An antibody Fv against a bacterial stress-response A/B barrel protein

The starting design was an antibody Fv that sat on a mostly helical patch of its target, a bacterial stress-response A/B barrel domain-containing protein. All structures and binding changes described here were predicted by computation, and none was confirmed by measurement.

Target sequence: MFQILGAGMLVAATLLPAQAQQTTAAAERRFLHHVFFTLKRPGNAEDRAKLIAALQKLAATPTIRSYQIGQHAGTTRDVVQRGYDLSWTVAFDSPADQEAYQDHPIHLDFVRDNAALWSKVVVYDTVPAG

Starting design: VH: QVQLQQSGAELVRPGTSVKISCKASGYDFKLRAMGWVKQRPGHGLEWIGDIWSGDDLINYNEKFKGKATLTADTSSSTAYMQLSSLTSEDSAVYFCATRYWGNSYWGQGTTLTVSS VL: DIQMTQSSSSFSVSLGDRTTITCKASEDVLDLLAWFQQKPGNAPRLLISGASTLQTGVPSRFSGSGSGKDYTLSITSLQTEDVATYYCQQLLYKYRTFGGGTKLEIK

Binder residues carry H: for the heavy chain or L: for the light, and target residues have no prefix. Numbering runs sequentially along each chain and follows no antibody scheme.

The heavy chain covered the stretch from Pro95 to Pro105. H:Arg32 formed a salt bridge with Glu99 and H:Arg99 one with Asp103, while H:Trp52 and H:Trp101 laid their rings against the surface. The light chain met Val111, Arg112 and Ala115. Each variant was built on the running best, initially this design, and its replacements were kept only if it was predicted to be better.

Predicted affinity after H:Asp55Glu, H:Arg99Tyr and L:Lys94Gln stood below that of the running best. H:Asp55 in CDR-H2 had made a hydrogen bond to His104, H:Arg99 in CDR-H3 had paired with Asp103, and L:Lys94 in CDR-L3 had only grazed Asp109. The variant could not be placed reliably on the target, so its new contacts were unknown, and no single replacement could be blamed.

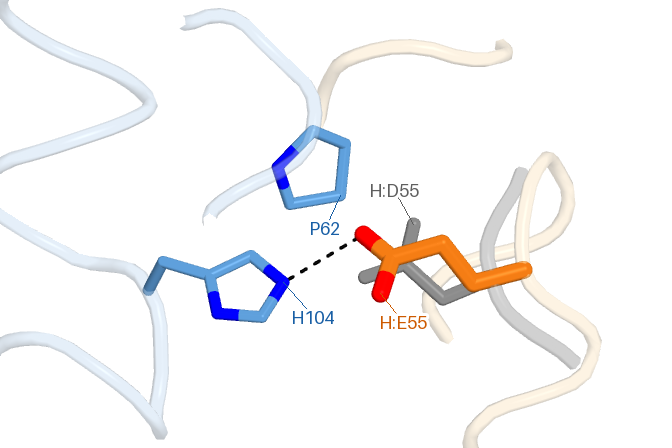
H:Asp55Glu is shown near Pro62 and His104, with the old side chain gray, the new one orange and target residues blue, as in all the close-ups. Throughout, dashed lines are the polar contacts of just the one model drawn; the text follows the consensus of the predictions, so the two can differ.

Grafting H:Arg32Phe onto the running best was predicted to loosen its grip greatly. This CDR-H1 arginine had bridged to Glu99, donated a hydrogen bond to the Ala96 backbone and rested against Ala100. No trustworthy pose emerged with phenylalanine. Its ring offers bulk but neither charge nor a hydrogen-bond donor, which probably made it a poor neighbour for the acidic helix.

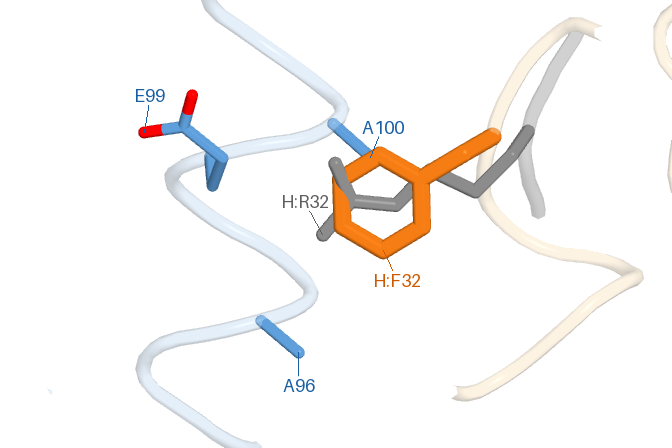
H:Arg32Phe is shown with Ala96, Glu99 and Ala100.

With H:Arg99Tyr engineered in alone, the binder was expected to be a much looser partner. Tyrosine cannot reproduce the salt bridge to Asp103, a plausible cause, although the placement was too uncertain to check. This replacement was thus damaging by itself. Why the earlier variant containing it had suffered less remained unexplained.

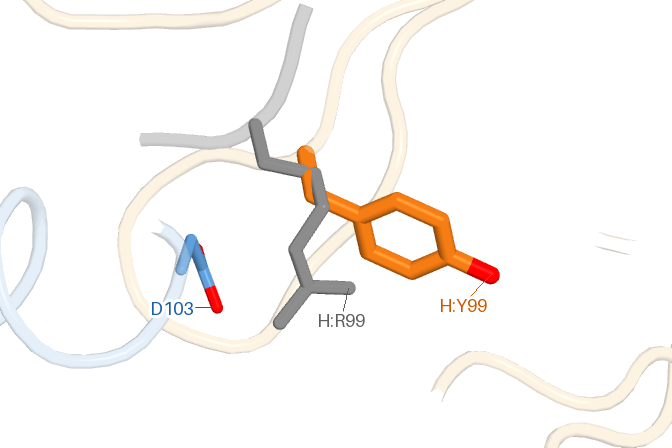
H:Arg99Tyr is shown beside Asp103.

Computed affinity after L:Arg96Ile fell below that of the running best. The arginine, in CDR-L3, had made only marginal contact with Asp103 and Leu108, and the isoleucine variant had no dependable pose. Such faint contacts explained little, though the loss of another positive charge near Asp103 may have mattered.

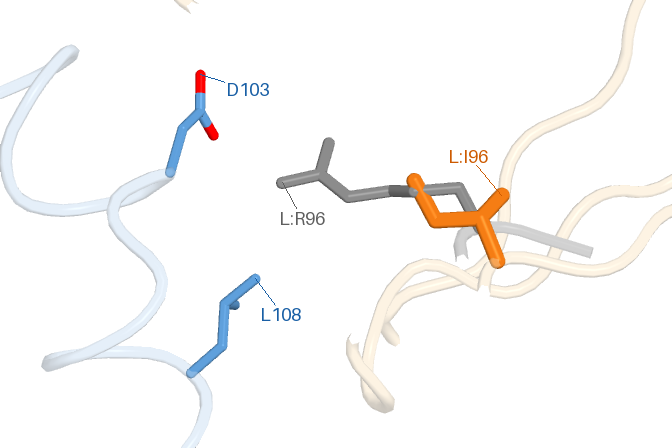
L:Arg96Ile is shown with Asp103 and Leu108.

Introducing H:Trp52Leu and H:Asn103Ser weakened the modelled grip severely. H:Trp52 in CDR-H2 had spread across Asp103, His104 and Pro105, whereas H:Asn103 in CDR-H3 had no lasting contact. The new arrangement was unresolved. Leucine covers much less surface than tryptophan and was the likelier cause, but the two changes were not separated.

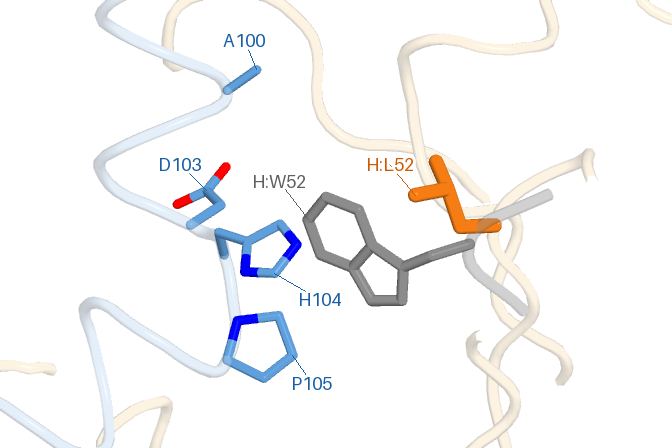
H:Trp52Leu is shown with Ala100, Asp103, His104 and Pro105, with the variant laid onto the earlier design's pose.

Carrying H:Leu57Asp, H:Asn59Tyr and H:Asn103Asp, the binder was predicted to be a far looser partner. In CDR-H2, H:Leu57 had leaned on Pro105 and H:Asn59 had just brushed it, while H:Asn103 had no stable contact. Again no convincing pose was found. Aspartate is a poor match for a nonpolar proline ring, and two added negative charges may also have been unwelcome near an acidic surface.

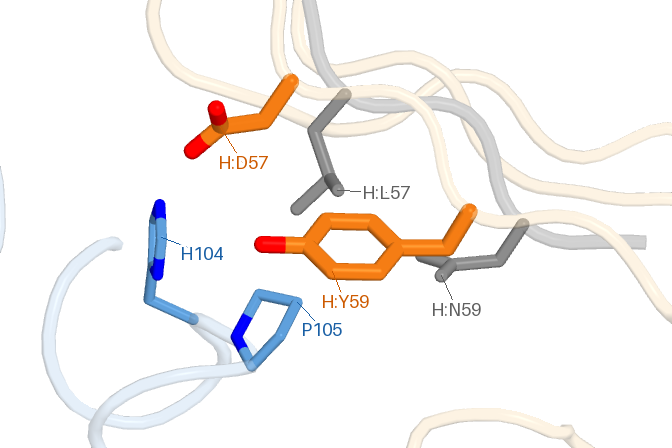
H:Leu57Asp and H:Asn59Tyr are shown near His104 and Pro105.

Expected affinity after H:Tyr100Ser was lower than that of the running best. This CDR-H3 tyrosine had only skimmed Ala96 and Glu99, and the serine variant could not be positioned with confidence. The contacts did not account for the loss. Possibly a small polar side chain gave less support to the loop, whose next two residues made backbone hydrogen bonds to Glu99.

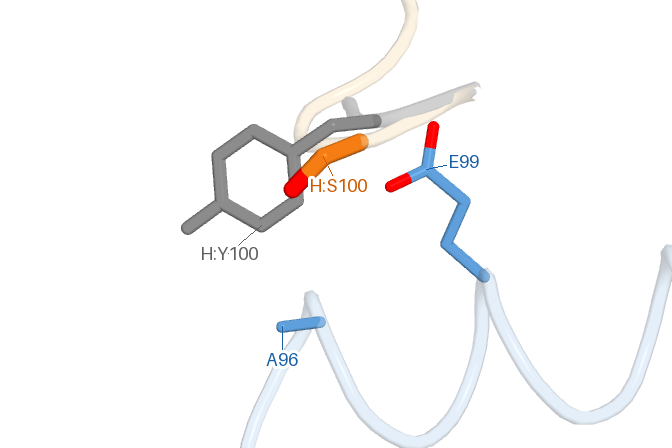
H:Tyr100Ser is shown with Ala96 and Glu99.

Grafting on H:Asp28Arg improved the predicted grip, and this variant became the running best. The aspartate in CDR-H1 had made no steady contact, but arginine formed a salt bridge with Asp97. Nearby, H:Leu31 settled against Ala96, Asp97 and Ala100, while H:Arg32 gave up its bond to the Ala96 backbone. Reversing the charge apparently turned a possible repulsion into an attraction and helped seat the loop on the helix.

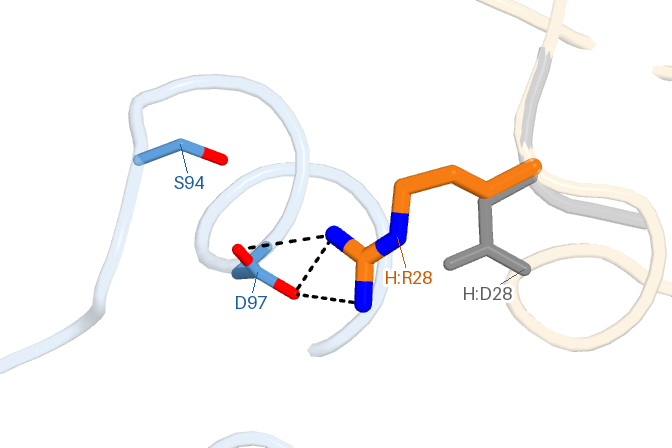
H:Asp28Arg is shown with Ser94 and Asp97.

With H:Asp55Gly and H:Leu57Tyr engineered in, the model described a looser partner. Tyrosine kept the Pro105 contact and also reached His104, but glycine lost the aspartate's hydrogen bond to that histidine. CDR-H1 changed too: H:Leu31 left the helix for Thr63, and H:Arg28 came close to the like charge of Arg65. The wider aromatic contact seemingly did not make up for these changes.

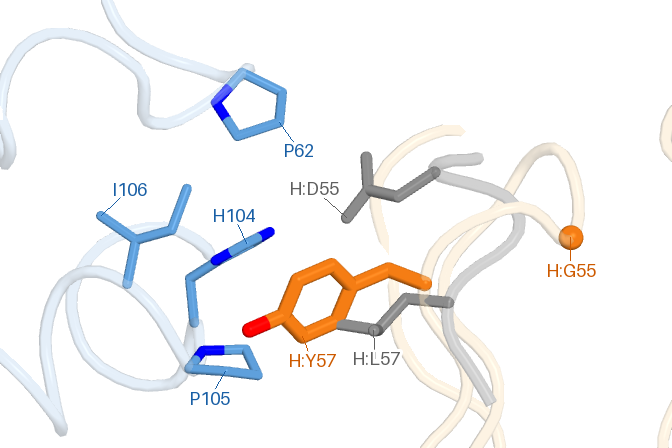
H:Asp55Gly and H:Leu57Tyr are shown with Pro62, His104, Pro105 and Ile106.

Predicted affinity after H:Arg32Phe, now tried in the presence of H:Arg28, stood far below that of the running best. In this background H:Arg32 had formed salt bridges with both Glu99 and Asp103 and a hydrogen bond to the Glu99 backbone. Phenylalanine once more left the pose undetermined. The arginine facing Asp97 evidently could not stand in for this one.

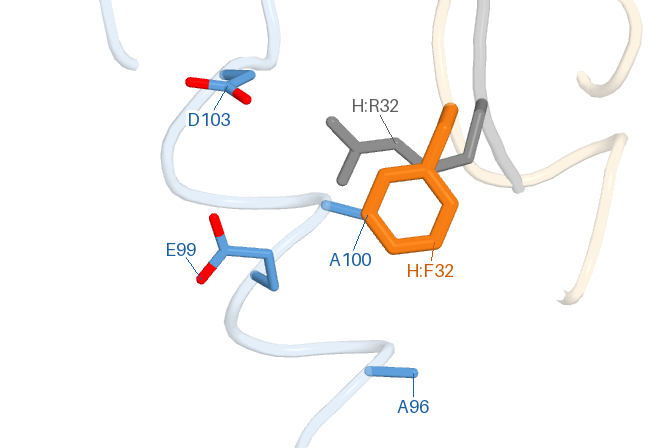
H:Arg32Phe is shown with Ala96, Glu99, Ala100 and Asp103.

Adding H:Gly102Glu and L:Leu30Lys left the computed grip about unchanged, so neither was kept. The hydrogen bond from H:102 to Glu99 survived, as a backbone interaction can when the side chain changes. In CDR-L1, lysine lost the leucine's contact with Val111. H:Leu31 moved from the helix to Thr63, while H:Asp55 gained Pro62 and H:Arg32 regained the Ala96 backbone. Gains and losses may have cancelled.

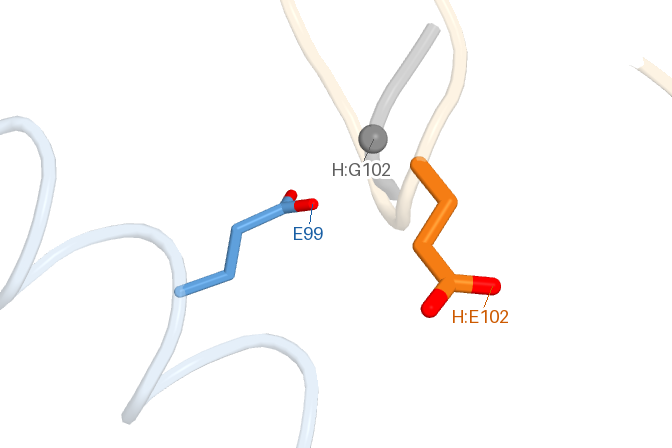
H:Gly102Glu is shown beside Glu99.

Given H:Trp52Tyr, H:Trp101Lys and L:Leu32Val, the binder was expected to be a much looser partner. H:Tyr52 still lay against His104 and Pro105 and made a hydrogen bond to the Asp103 backbone. H:Lys101 kept the backbone bond to Glu99 but lost the tryptophan's packing against Pro95, Ala96 and Glu99. L:Val32 lost the leucine's faint touch on Leu108, and H:Leu31 came off the helix. Reduced nonpolar coverage was a reasonable explanation, though it could not be pinned on one replacement.

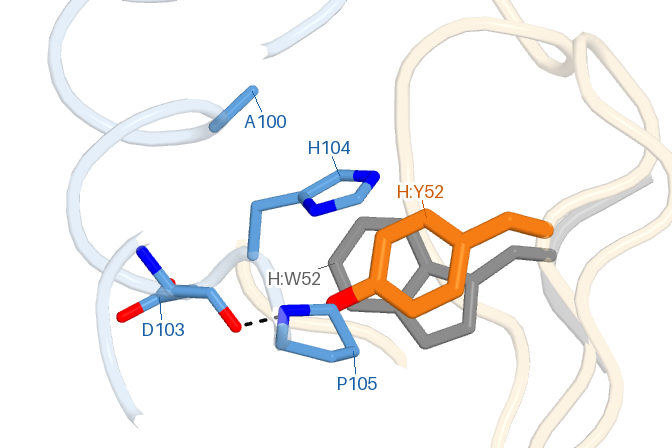
H:Trp52Tyr is shown with Ala100, Asp103, His104 and Pro105.

Modelled affinity after H:Leu31Ile and H:Gly54Lys stood above that of the running best, and both were carried forward. Isoleucine held Ala96, Asp97 and Ala100, as leucine had, and added Thr63. In CDR-H2, where glycine had made no steady contact, lysine lay along Pro62 and Thr63, and neighbouring H:Asp55 also met Pro62. The long lysine side chain was packing here, with no salt bridge. Engaging this target loop probably outweighed the accompanying loss of the bridge between H:Arg99 and Asp103.

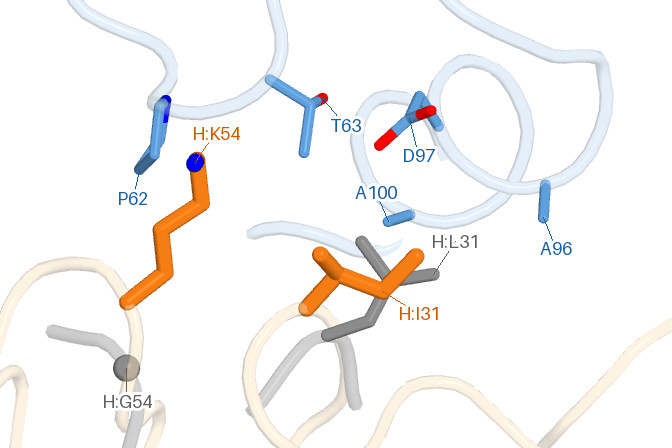
H:Leu31Ile and H:Gly54Lys are shown with Pro62, Thr63, Ala96, Asp97 and Ala100.

Grafting H:Tyr100Val onto the running best made no clear difference to the predicted grip, and tyrosine stayed. Valine grazed only Glu99, where tyrosine had also grazed Ala96, and H:Arg28 picked up a hydrogen bond to Ser94. Taken with the serine result, from an earlier background, this suggested that the position needed some nonpolar bulk but not necessarily a ring.

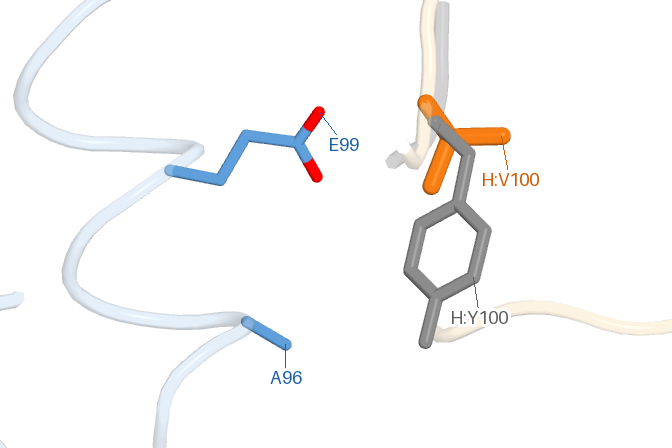
H:Tyr100Val is shown with Ala96 and Glu99.

With H:Ile31Val engineered in, the binder was computed to be a looser partner. Isoleucine had fitted against Thr63, Ala96, Asp97 and Ala100, but valine, one carbon smaller, only just reached the last two. The salt bridge from H:Arg99 to Asp103 returned without rescuing the variant. Since leucine had also been able to pack against the helix, sufficient reach appeared to be the requirement.

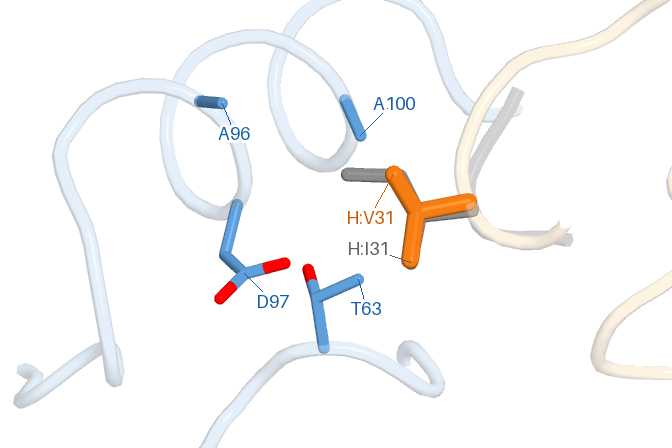
H:Ile31Val is shown with Thr63, Ala96, Asp97 and Ala100.

Predicted affinity after L:Leu32Tyr, L:Tyr93Asp and L:Arg96Lys rose above that of the running best, and all three were kept. In CDR-L1, L:Tyr32 covered Leu108 and Val111, where leucine had hardly reached Leu108. In CDR-L3, L:Asp93 retained only a trace of the tyrosine's contact with Arg112, which gained a salt bridge from L:Glu27. L:Lys96 brushed Leu108 and lacked the hydrogen bond that arginine had by then made to the Asp103 backbone. A broad ring on two hydrophobic side chains was an attractive explanation, but the gain belonged to the set.

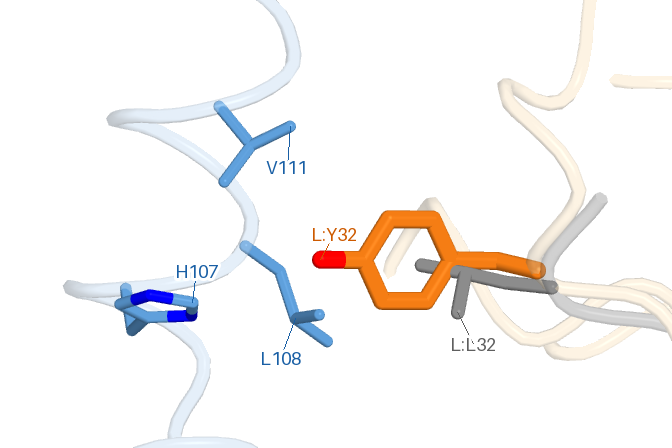
L:Leu32Tyr is shown with His107, Leu108 and Val111.

Grafting on L:Tyr32Asp loosened the modelled grip sharply. Aspartate kept neither of the tyrosine's contacts with Leu108 and Val111, and L:Leu30 lost Val111 as well. A short, charged side chain presumably could not cover this hydrophobic patch. The single change showed that the position mattered, without establishing how much of the preceding gain tyrosine had supplied.

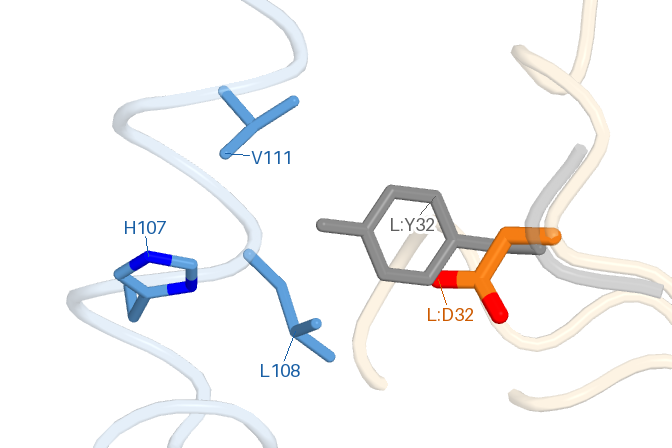
L:Tyr32Asp is shown with His107, Leu108 and Val111.

The best design overall therefore carried H:Asp28Arg, H:Leu31Ile, H:Gly54Lys, L:Leu32Tyr, L:Tyr93Asp and L:Arg96Lys. It was predicted to bind far better than the starting design, with moderate confidence in the modelled interface.

Final design: VH: QVQLQQSGAELVRPGTSVKISCKASGYRFKIRAMGWVKQRPGHGLEWIGDIWSKDDLINYNEKFKGKATLTADTSSSTAYMQLSSLTSEDSAVYFCATRYWGNSYWGQGTTLTVSS VL: DIQMTQSSSSFSVSLGDRTTITCKASEDVLDYLAWFQQKPGNAPRLLISGASTLQTGVPSRFSGSGSGKDYTLSITSLQTEDVATYYCQQLLDKYKTFGGGTKLEIK

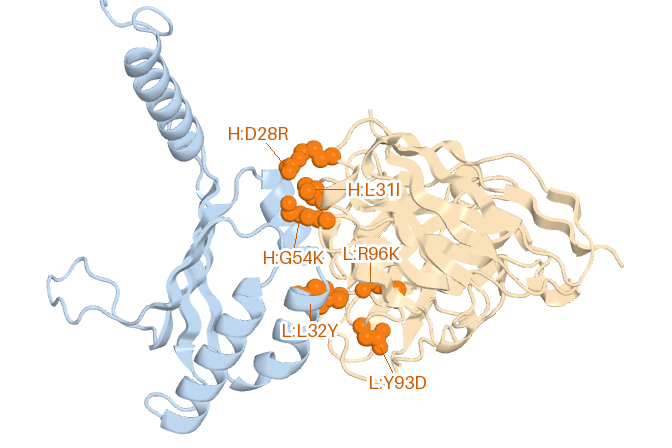
The whole final complex is shown with the target pale blue, the binder pale orange and the side chains that differ from the start as orange spheres.

Against this target, the predictions favored positive charge along the acidic stretch, with arginine at H:28 for Asp97 and at H:32 for Glu99 and Asp103. They also favored keeping H:Arg99, although its salt bridge came and went, and probably a basic residue at L:96. Around these charges they favored close packing: isoleucine at H:31 between Thr63 and the helix, lysine at H:54 along Pro62 and Thr63, and tyrosine at L:32 over Leu108 and Val111. H:Trp52 on His104 and Pro105, H:Trp101 on Pro95 and Glu99, H:Asp55 at His104 and H:Leu57 on Pro105 all appeared worth keeping, though each was only changed alongside other residues.

The predictions disfavored aromatic rings in place of the arginines at H:32 and H:99, shortening H:31 to valine, serine at H:100, and aspartate facing the hydrophobic patch at Leu108 and Val111. The preferred binder met the target's carboxylates with positive charges and covered the nonpolar surface beside them with side chains large enough to reach it.